# Tuning a helical minibinder against a Ramlibacter NIPSNAP protein

The starting design is a 79-residue minibinder that lays its second and third helices against a NIPSNAP domain-containing protein from Ramlibacter. All structures and binding effects here are computed, not measured.

Target: MYTFIREVSFKTMADMMRGLPVAQRMVKHYKEVGGVDIQIQRALSGSPVCVRFVAQLDSLDEWQRVQSKIATDPEFHKMLGEMGPLVDGGRTNDQLWQS

Starting design: GKEELLEALRELERESAEFLAGHAEELRLVREVFEFGIGDLYRRIERLDEDDEDDEEEEERIEREIREYGEVLEELRRQ

Co-folded model of the target and the binder:
């Protein structure tokens, strides 16, 4: 069992409000294209503009296959373009854990 | 001043609650962030000292944030 975590910080509270609907569409797209369930979690302490995208994974090979498919998806690229101006890219942090 | 900011913030709170209640499932996270941001603005307004000139900049920042939140709400309504 593996856990993937992407931690993202928005530039402002208003940008977070704009970005969360986009993030929800991106999560839905991962489910539709790759069958991966991703949870969005808000920070209740620390940075109020920080969210985490969390996925539980059975196979790293399958995860890589899903990411490769998503990487060439024009609809997903559009959502990345909407998200980009709203986030502080220097504060993005990815983690992969094994249990 | 404080009273004008409070009036604007109460109006934003009413409008956002009304809109987001109609979209409770798809915009639940957005609603939580609005509630958090509005709560923070209330606390910041309460801390303002109208006799303290240094608080004029904070008052302006609060006003801009209330306006910006209202703009986001309008953007969401159009989608």
């Amino acid at each position: 069992m593996y856990t993937f975590i992407r931690e993202v910080s928005f530039k402002t509270m208003a940008d977070m409000m704009r970005g969360l609907p986009v993030a929800q569409r991106m999560v839905k797209h991962y489910k539709e294209v790759g069958g991966v369930d991703i949870q969005i979690q808000r920070a209740l302490s620390g940075s109020p503009v920080c969210v985490r995208f969390v996925a539980q994974l059975d196979s790293l090979d399958e995860w890589q296959r899903v990411q490769s498919k998503i990487a060439t998806d024009p609809e997903f690229h559009k959502m990345l373009g909407e998200m980009g101006p709203l986030v502080d890219g220097g504060r993005t942090n990815d983690q992969l854990w094994q249990s | 001043g404080k009273e004008e900011l409070l009036e604007a913030l109460r109006e934003l709170e009413r409008e956002s609650a009304e809109f987001l209640a109609g979209h409770a499932e798809e915009l639940r996270l957005v609603r939580e962030v609005f509630e958090f941001g509005i709560g923070d603005l209330y606390r910041r307004i309460e801390r303002l000292d109208e006799d303290d000139e240094d608080d004029e900049e904070e008052e302006e920042r609060i006003e801009r944030e209330i306006r910006e939140y209202g703009e986001v709400l309008e953007e969401l309504r159009r989608q």

On binder helix 2, L27 and V30 rest on target P21, while L29 meets target L20 and I40. V33 sits against target M16, M17 and L20, F34 against target M17, and F36 against target M13 and P48. From helix 3, Y69 and V72 cover the area around target A14 and M17.

Polar contacts border this greasy patch. Binder E26 makes a backbone hydrogen bond with target Q24, E32 forms a salt bridge with target R42, and E68 and E75 pair with target R18. Each variant is made from the best design so far, called the parent.

## V33M+F34V+E68Y+Y69L

Is the binder predicted to bind better or worse after V33M+F34V+E68Y+Y69L? Far worse. Aromatic rings disappear from beside target M17, along with an acid that pairs with target R18. These losses may matter, but no reliable pose emerges to confirm it.

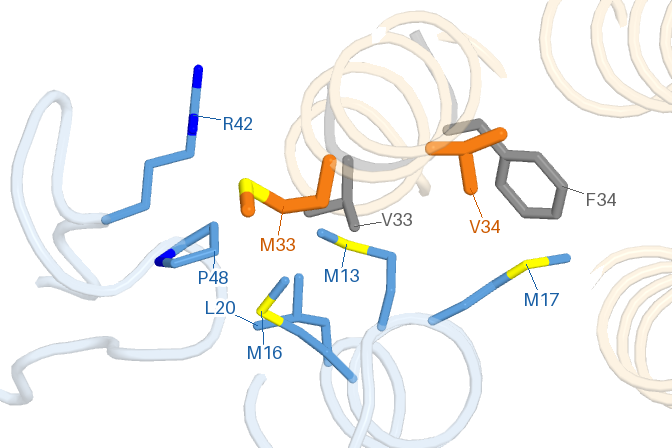
V33M+F34V near target M16, M17 and L20, with old side chains gray, new ones orange and target residues blue. Dashes in these pictures mark polar contacts in a single prediction; the text follows the consensus of the predictions, so the two can differ.

## E32H+F34Q+F36R+G37M

Would E32H+F34Q+F36R+G37M be preferred over the parent for engaging the target? No, the parent is predicted to bind far better. H32 touches target R42 without the former salt bridge, and R36 brings a positive charge near that same arginine. Repulsion plausibly contributes, even though Q34 and M37 both contact target M17.

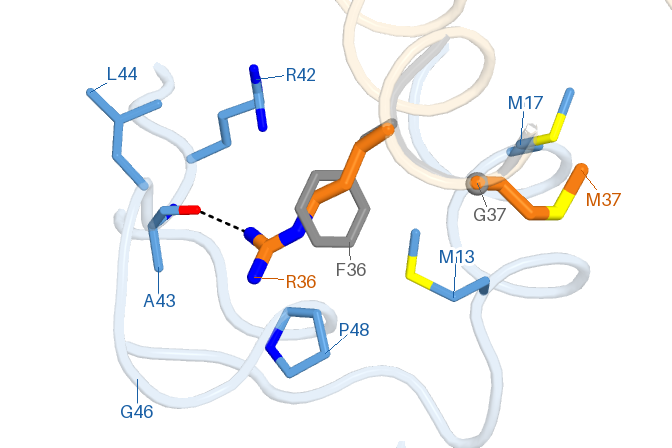
F36R+G37M beside target M13, M17, R42 and P48.

## E3A+L20F+L41F+I66L

Does E3A+L20F+L41F+I66L lose affinity for the target? Yes, predicted affinity falls. None of these binder positions has a lasting target contact before or after. Yet E32 loses its bridge to target R42 and Y69 leaves target A14, suggesting an indirect shift in how the helices sit.

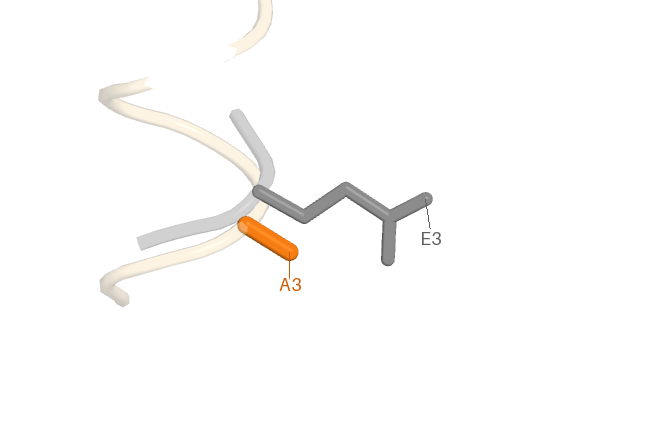
E3A, with no target residue close enough to draw.

## V30M+V33W+F36M+G37F

Should binding be better or worse after V30M+V33W+F36M+G37F? Much worse, by prediction. W33 reaches target I40, Q41, R42 and V51, and F37 spreads over the target methionines. However, M30 leaves target P21, M36 gives up target M13 and P48, and the E32 bridge breaks. The added bulk seems to displace useful contacts.

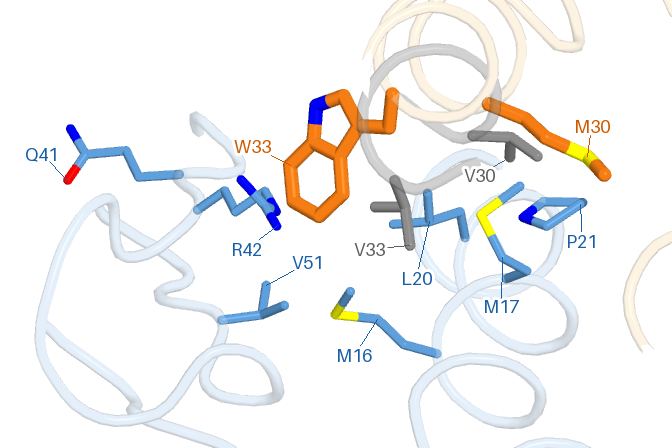
V33W+V30M among target M16, M17, L20, P21 and R42.

## E26G+L29F+Y69V+V72L

Would E26G+L29F+Y69V+V72L engage the target better than the parent? No, its computed binding is far poorer, and its placement is uncertain. Glycine may loosen helix 2 near target Q24, and valine probably cannot cover target M13, A14 and M17 as Y69 does.

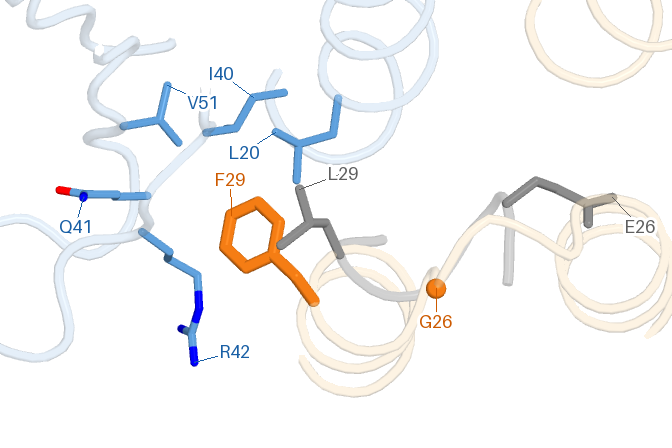
L29F+E26G with target L20, I40 and R42.

## F36Y+Y69W+V72S+L76W

Does F36Y+Y69W+V72S+L76W cost affinity? Yes, the predicted loss is large. There is no dependable pose to explain it, though a small polar serine seems a poor replacement for V72 against target A14, M17 and R18, and the tryptophans may crowd that face.

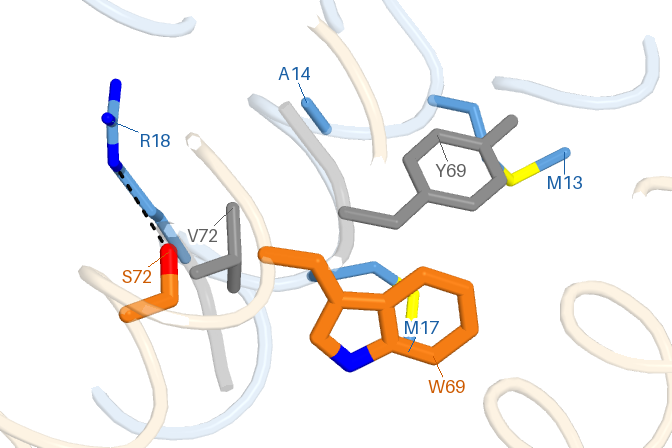
V72S+Y69W near target M13, A14, M17 and R18.

## A8Q+A24S+V33F+E63R

Is binding expected to improve or worsen with A8Q+A24S+V33F+E63R? It worsens sharply. Of these positions, only 33 steadily touches the target. F33 keeps the valine's partners and adds target R42, including a backbone hydrogen bond. Meanwhile E32 loses its bridge, L29 leaves target L20 and F36 leaves target M13, so the ring may be pushing its neighbors away.

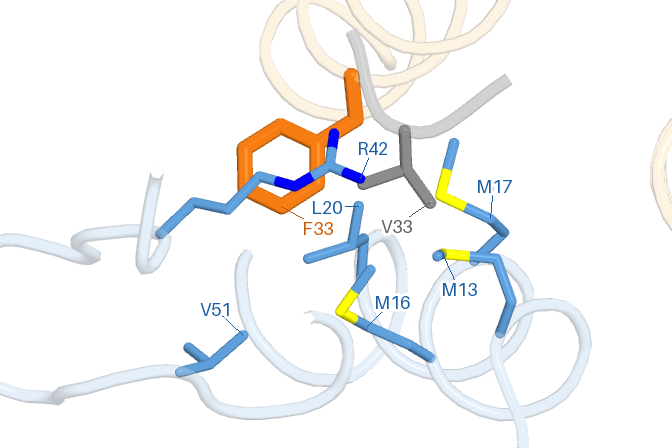
V33F amid target M16, M17, L20 and R42.

## L27P+V30I+E68R+E75D

Would L27P+V30I+E68R+E75D be favored over the parent? No, the parent's modelled binding is much stronger. The variant cannot be placed with confidence. Proline may distort the helix over target P21, and R68 puts a like charge where glutamate pairs with target R18.

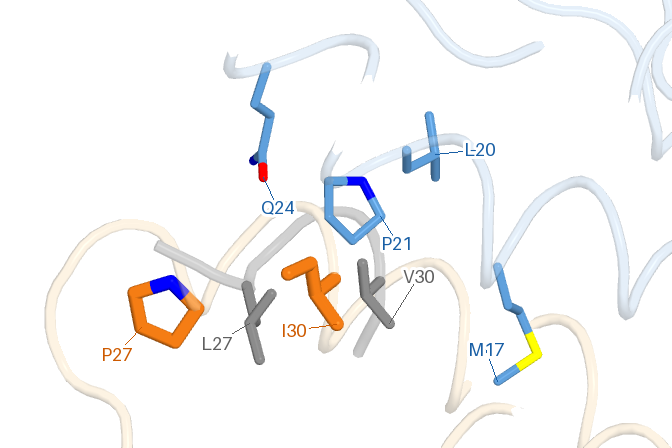
V30I+L27P near target L20, P21 and Q24.

## E7R+E11R+V30A+F36Y

Does E7R+E11R+V30A+F36Y give up affinity? Yes, computed affinity drops. A30 still meets target P21 and Y36 still meets target M13 and P48, while the arginines make no stable target contact. Elsewhere, L29 gains target Q24 and E68 leaves target A14. These changes do not clearly explain the decline.

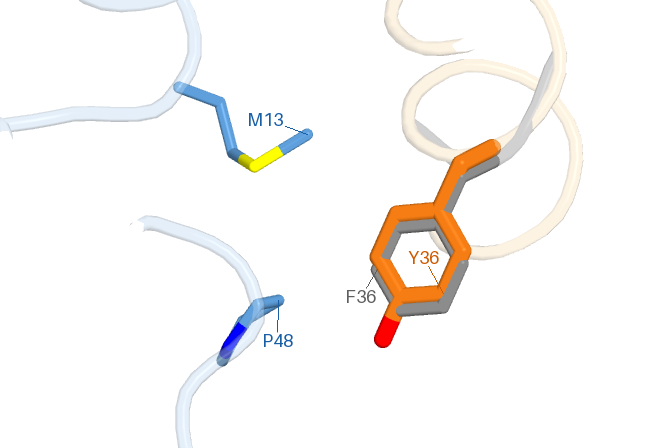
F36Y beside target M13 and P48.

## L29N+V33W+F36Y+G37Q

Would the binder fare better or worse with L29N+V33W+F36Y+G37Q? Far worse, according to the prediction, which gives no trustworthy pose. Asparagine likely suits target L20 and I40 less well than the greasy L29, and W33 may overfill the center.

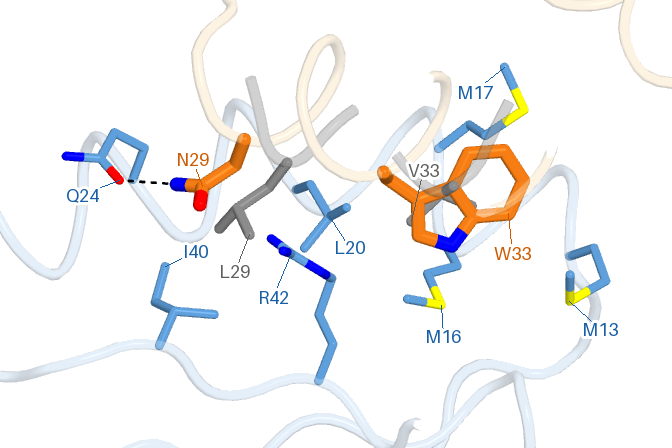
V33W+L29N with target M16, M17, L20 and I40.

## V33F+F34Y+G37F+L41I

Would V33F+F34Y+G37F+L41I outdo the parent? No, it is predicted to bind far less well. Y34 retains target M17, and I41 stays off the interface. F33 and F37 both press on target M13 and M16, while F36 loses target M13 and P48. The new rings appear to compete with F36 for room.

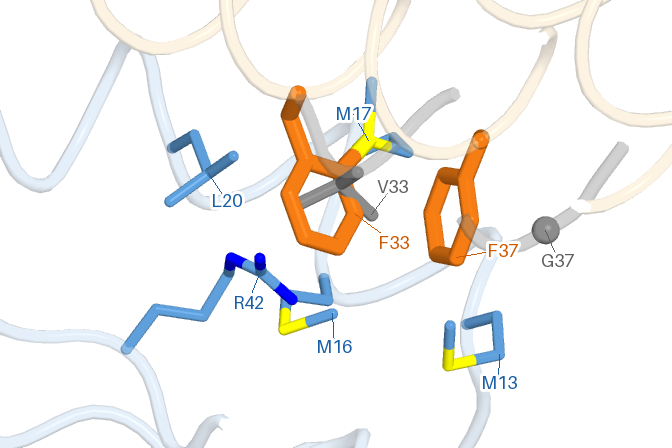
V33F+G37F against target M13, M16, M17 and L20.

## L29F+V33F+E56D+E75A

Is affinity lost with L29F+V33F+E56D+E75A? Yes, a steep loss is predicted. The new contacts are uncertain, but both phenylalanines replace smaller residues touching target L20 and could crowd it. A75 also cannot form the salt bridge with target R18.

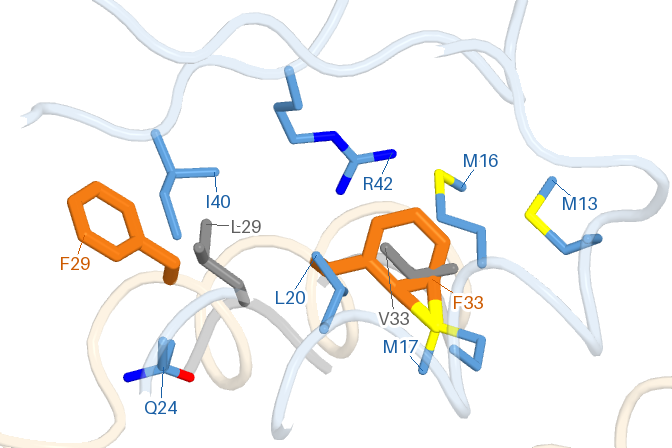
V33F+L29F near target M17, L20, Q24 and I40.

## G1S+G39P+I62L+R78N

Does predicted binding get better or worse after G1S+G39P+I62L+R78N? Worse. Neither the old nor the new residues hold a target contact. E25 and L29 gain backbone hydrogen bonds with target Q24, but E32 loses its bridge and F36 loses target M13 and P48. Proline may disturb that end of helix 2.

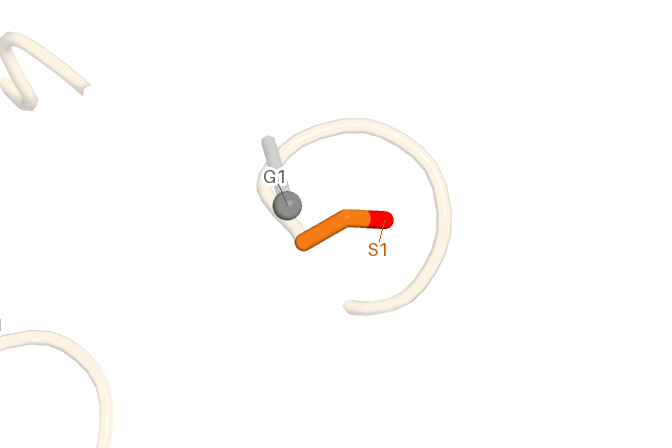
G1S, with the old binder laid onto the new pose and no target residue near enough to draw.

## V30L+E32D+V33I+F34L

Would V30L+E32D+V33I+F34L be preferred to the parent? No, the parent is expected to bind far better. Each substitution looks conservative, yet together they leave no convincing pose. Perhaps the shorter D32 reaches target R42 poorly while the reshaped hydrophobic residues fit badly around target M17 and P21.

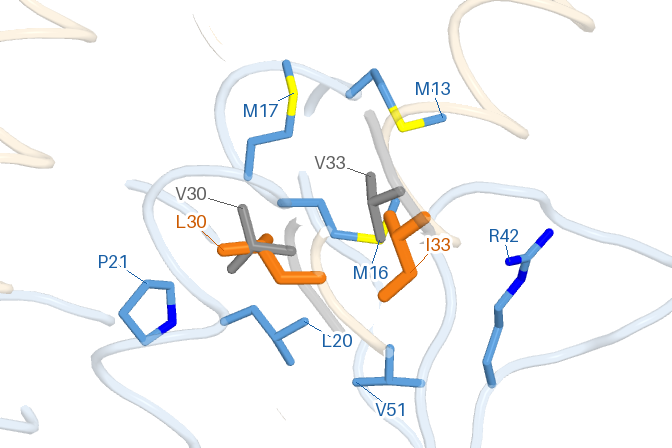
V33I+V30L near target M16, M17, L20 and P21.

## G22E+V33A+G37A+E60R

Does G22E+V33A+G37A+E60R lose affinity? No, it gains predicted affinity and becomes the parent, with all four substitutions carried forward. Where V33 is in firm contact, A33 only grazes target M13, M17, L20 and R42. A37 brushes target M13 and M17, and L29 gains target Q24.

The alanines may let the helix settle comfortably, and alanine favors helices more than valine or glycine does. E22 and R60 make no lasting target contact, but their contribution cannot be separated out.

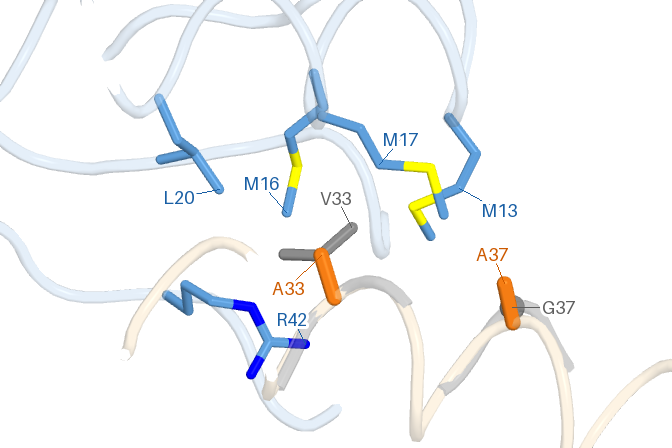
V33A+G37A facing target M13, M17, L20 and R42.

## L29V+V30W+A33D+V72Y

Would binding be better or worse after L29V+V30W+A33D+V72Y? Far worse in the prediction, with no settled pose. D33 probably puts a charge against a largely greasy surface, while W30 and Y72 may be too large for the spaces beside target P21 and A14.

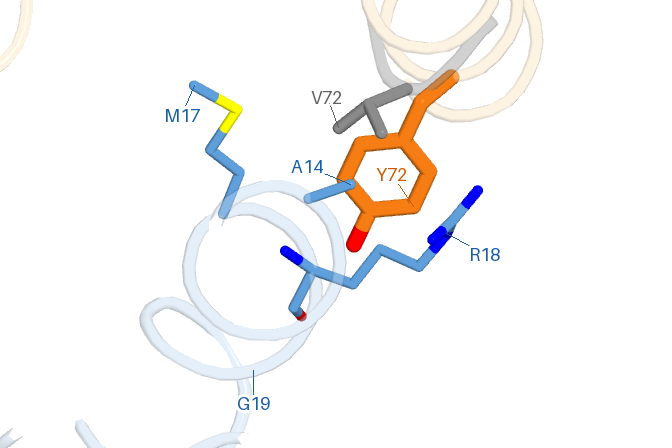
V72Y near target A14, M17 and R18, with the variant laid onto the parent's pose.

## L27Y+V30A+F36Y+L76F

Would L27Y+V30A+F36Y+L76F be preferred over the parent? Yes, it is predicted to bind better, and all four substitutions are kept. Whereas L76 only skims the target, F76 lies against target R18 and P21. Y27 and A30 retain target P21, and Y36 retains target M13 and P48. E25 and L29 gain backbone hydrogen bonds with target Q24, although L29 leaves target R42.

The ring at 76 plausibly fills spare room at the edge. V30A+F36Y also occurs in an earlier, poorer variant, so that pair is no guarantee of improvement.

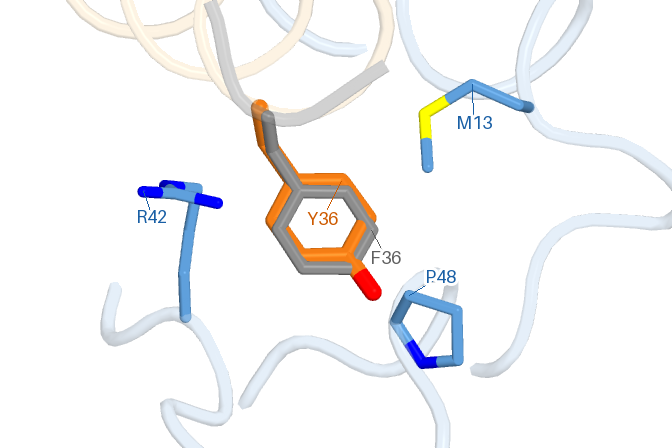
F36Y with target M13, R42 and P48.

## What the target wants

The best design overall is G22E+L27Y+V30A+V33A+F36Y+G37A+E60R+L76F. It has a confidently modelled interface and is predicted to bind better than the start.

Final design: GKEELLEALRELERESAEFLAEHAEEYRLAREAFEYAIGDLYRRIERLDEDDEDDEEEERRIEREIREYGEVLEEFRRQ

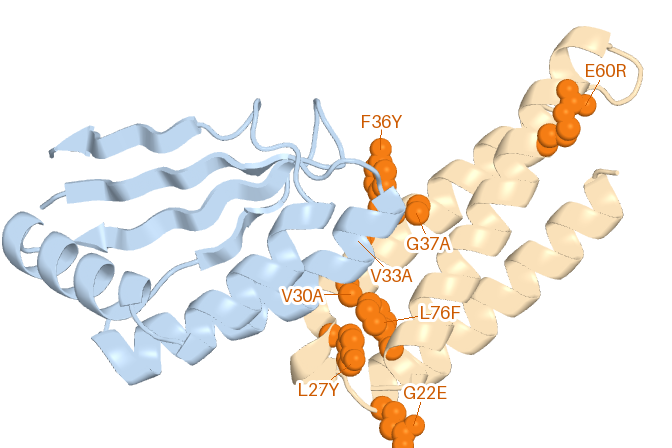
The final complex, with the target pale blue, the binder pale orange and side chains that differ from the start as orange spheres.

The predictions favor small residues at binder positions 33 and 37, facing the target's methionines, with larger hydrophobic ones around them. L29 covers target L20 and I40, F34 meets target M17, and an aromatic at 36 spans target M13 and P48. Y69 and V72 hold the area around target A14 and M17, while Y27, A30 and F76 surround target P21. Glutamates at 32 and 75 complement target R42 and R18, and backbone hydrogen bonds engage target Q24.

Because the substitutions come in groups, lessons about single positions remain inferences. Still, the predictions disfavor variants with bulk at 33 or 37, positive charge beside the target's arginines, polar replacements for L29 or V72, or proline in helix 2.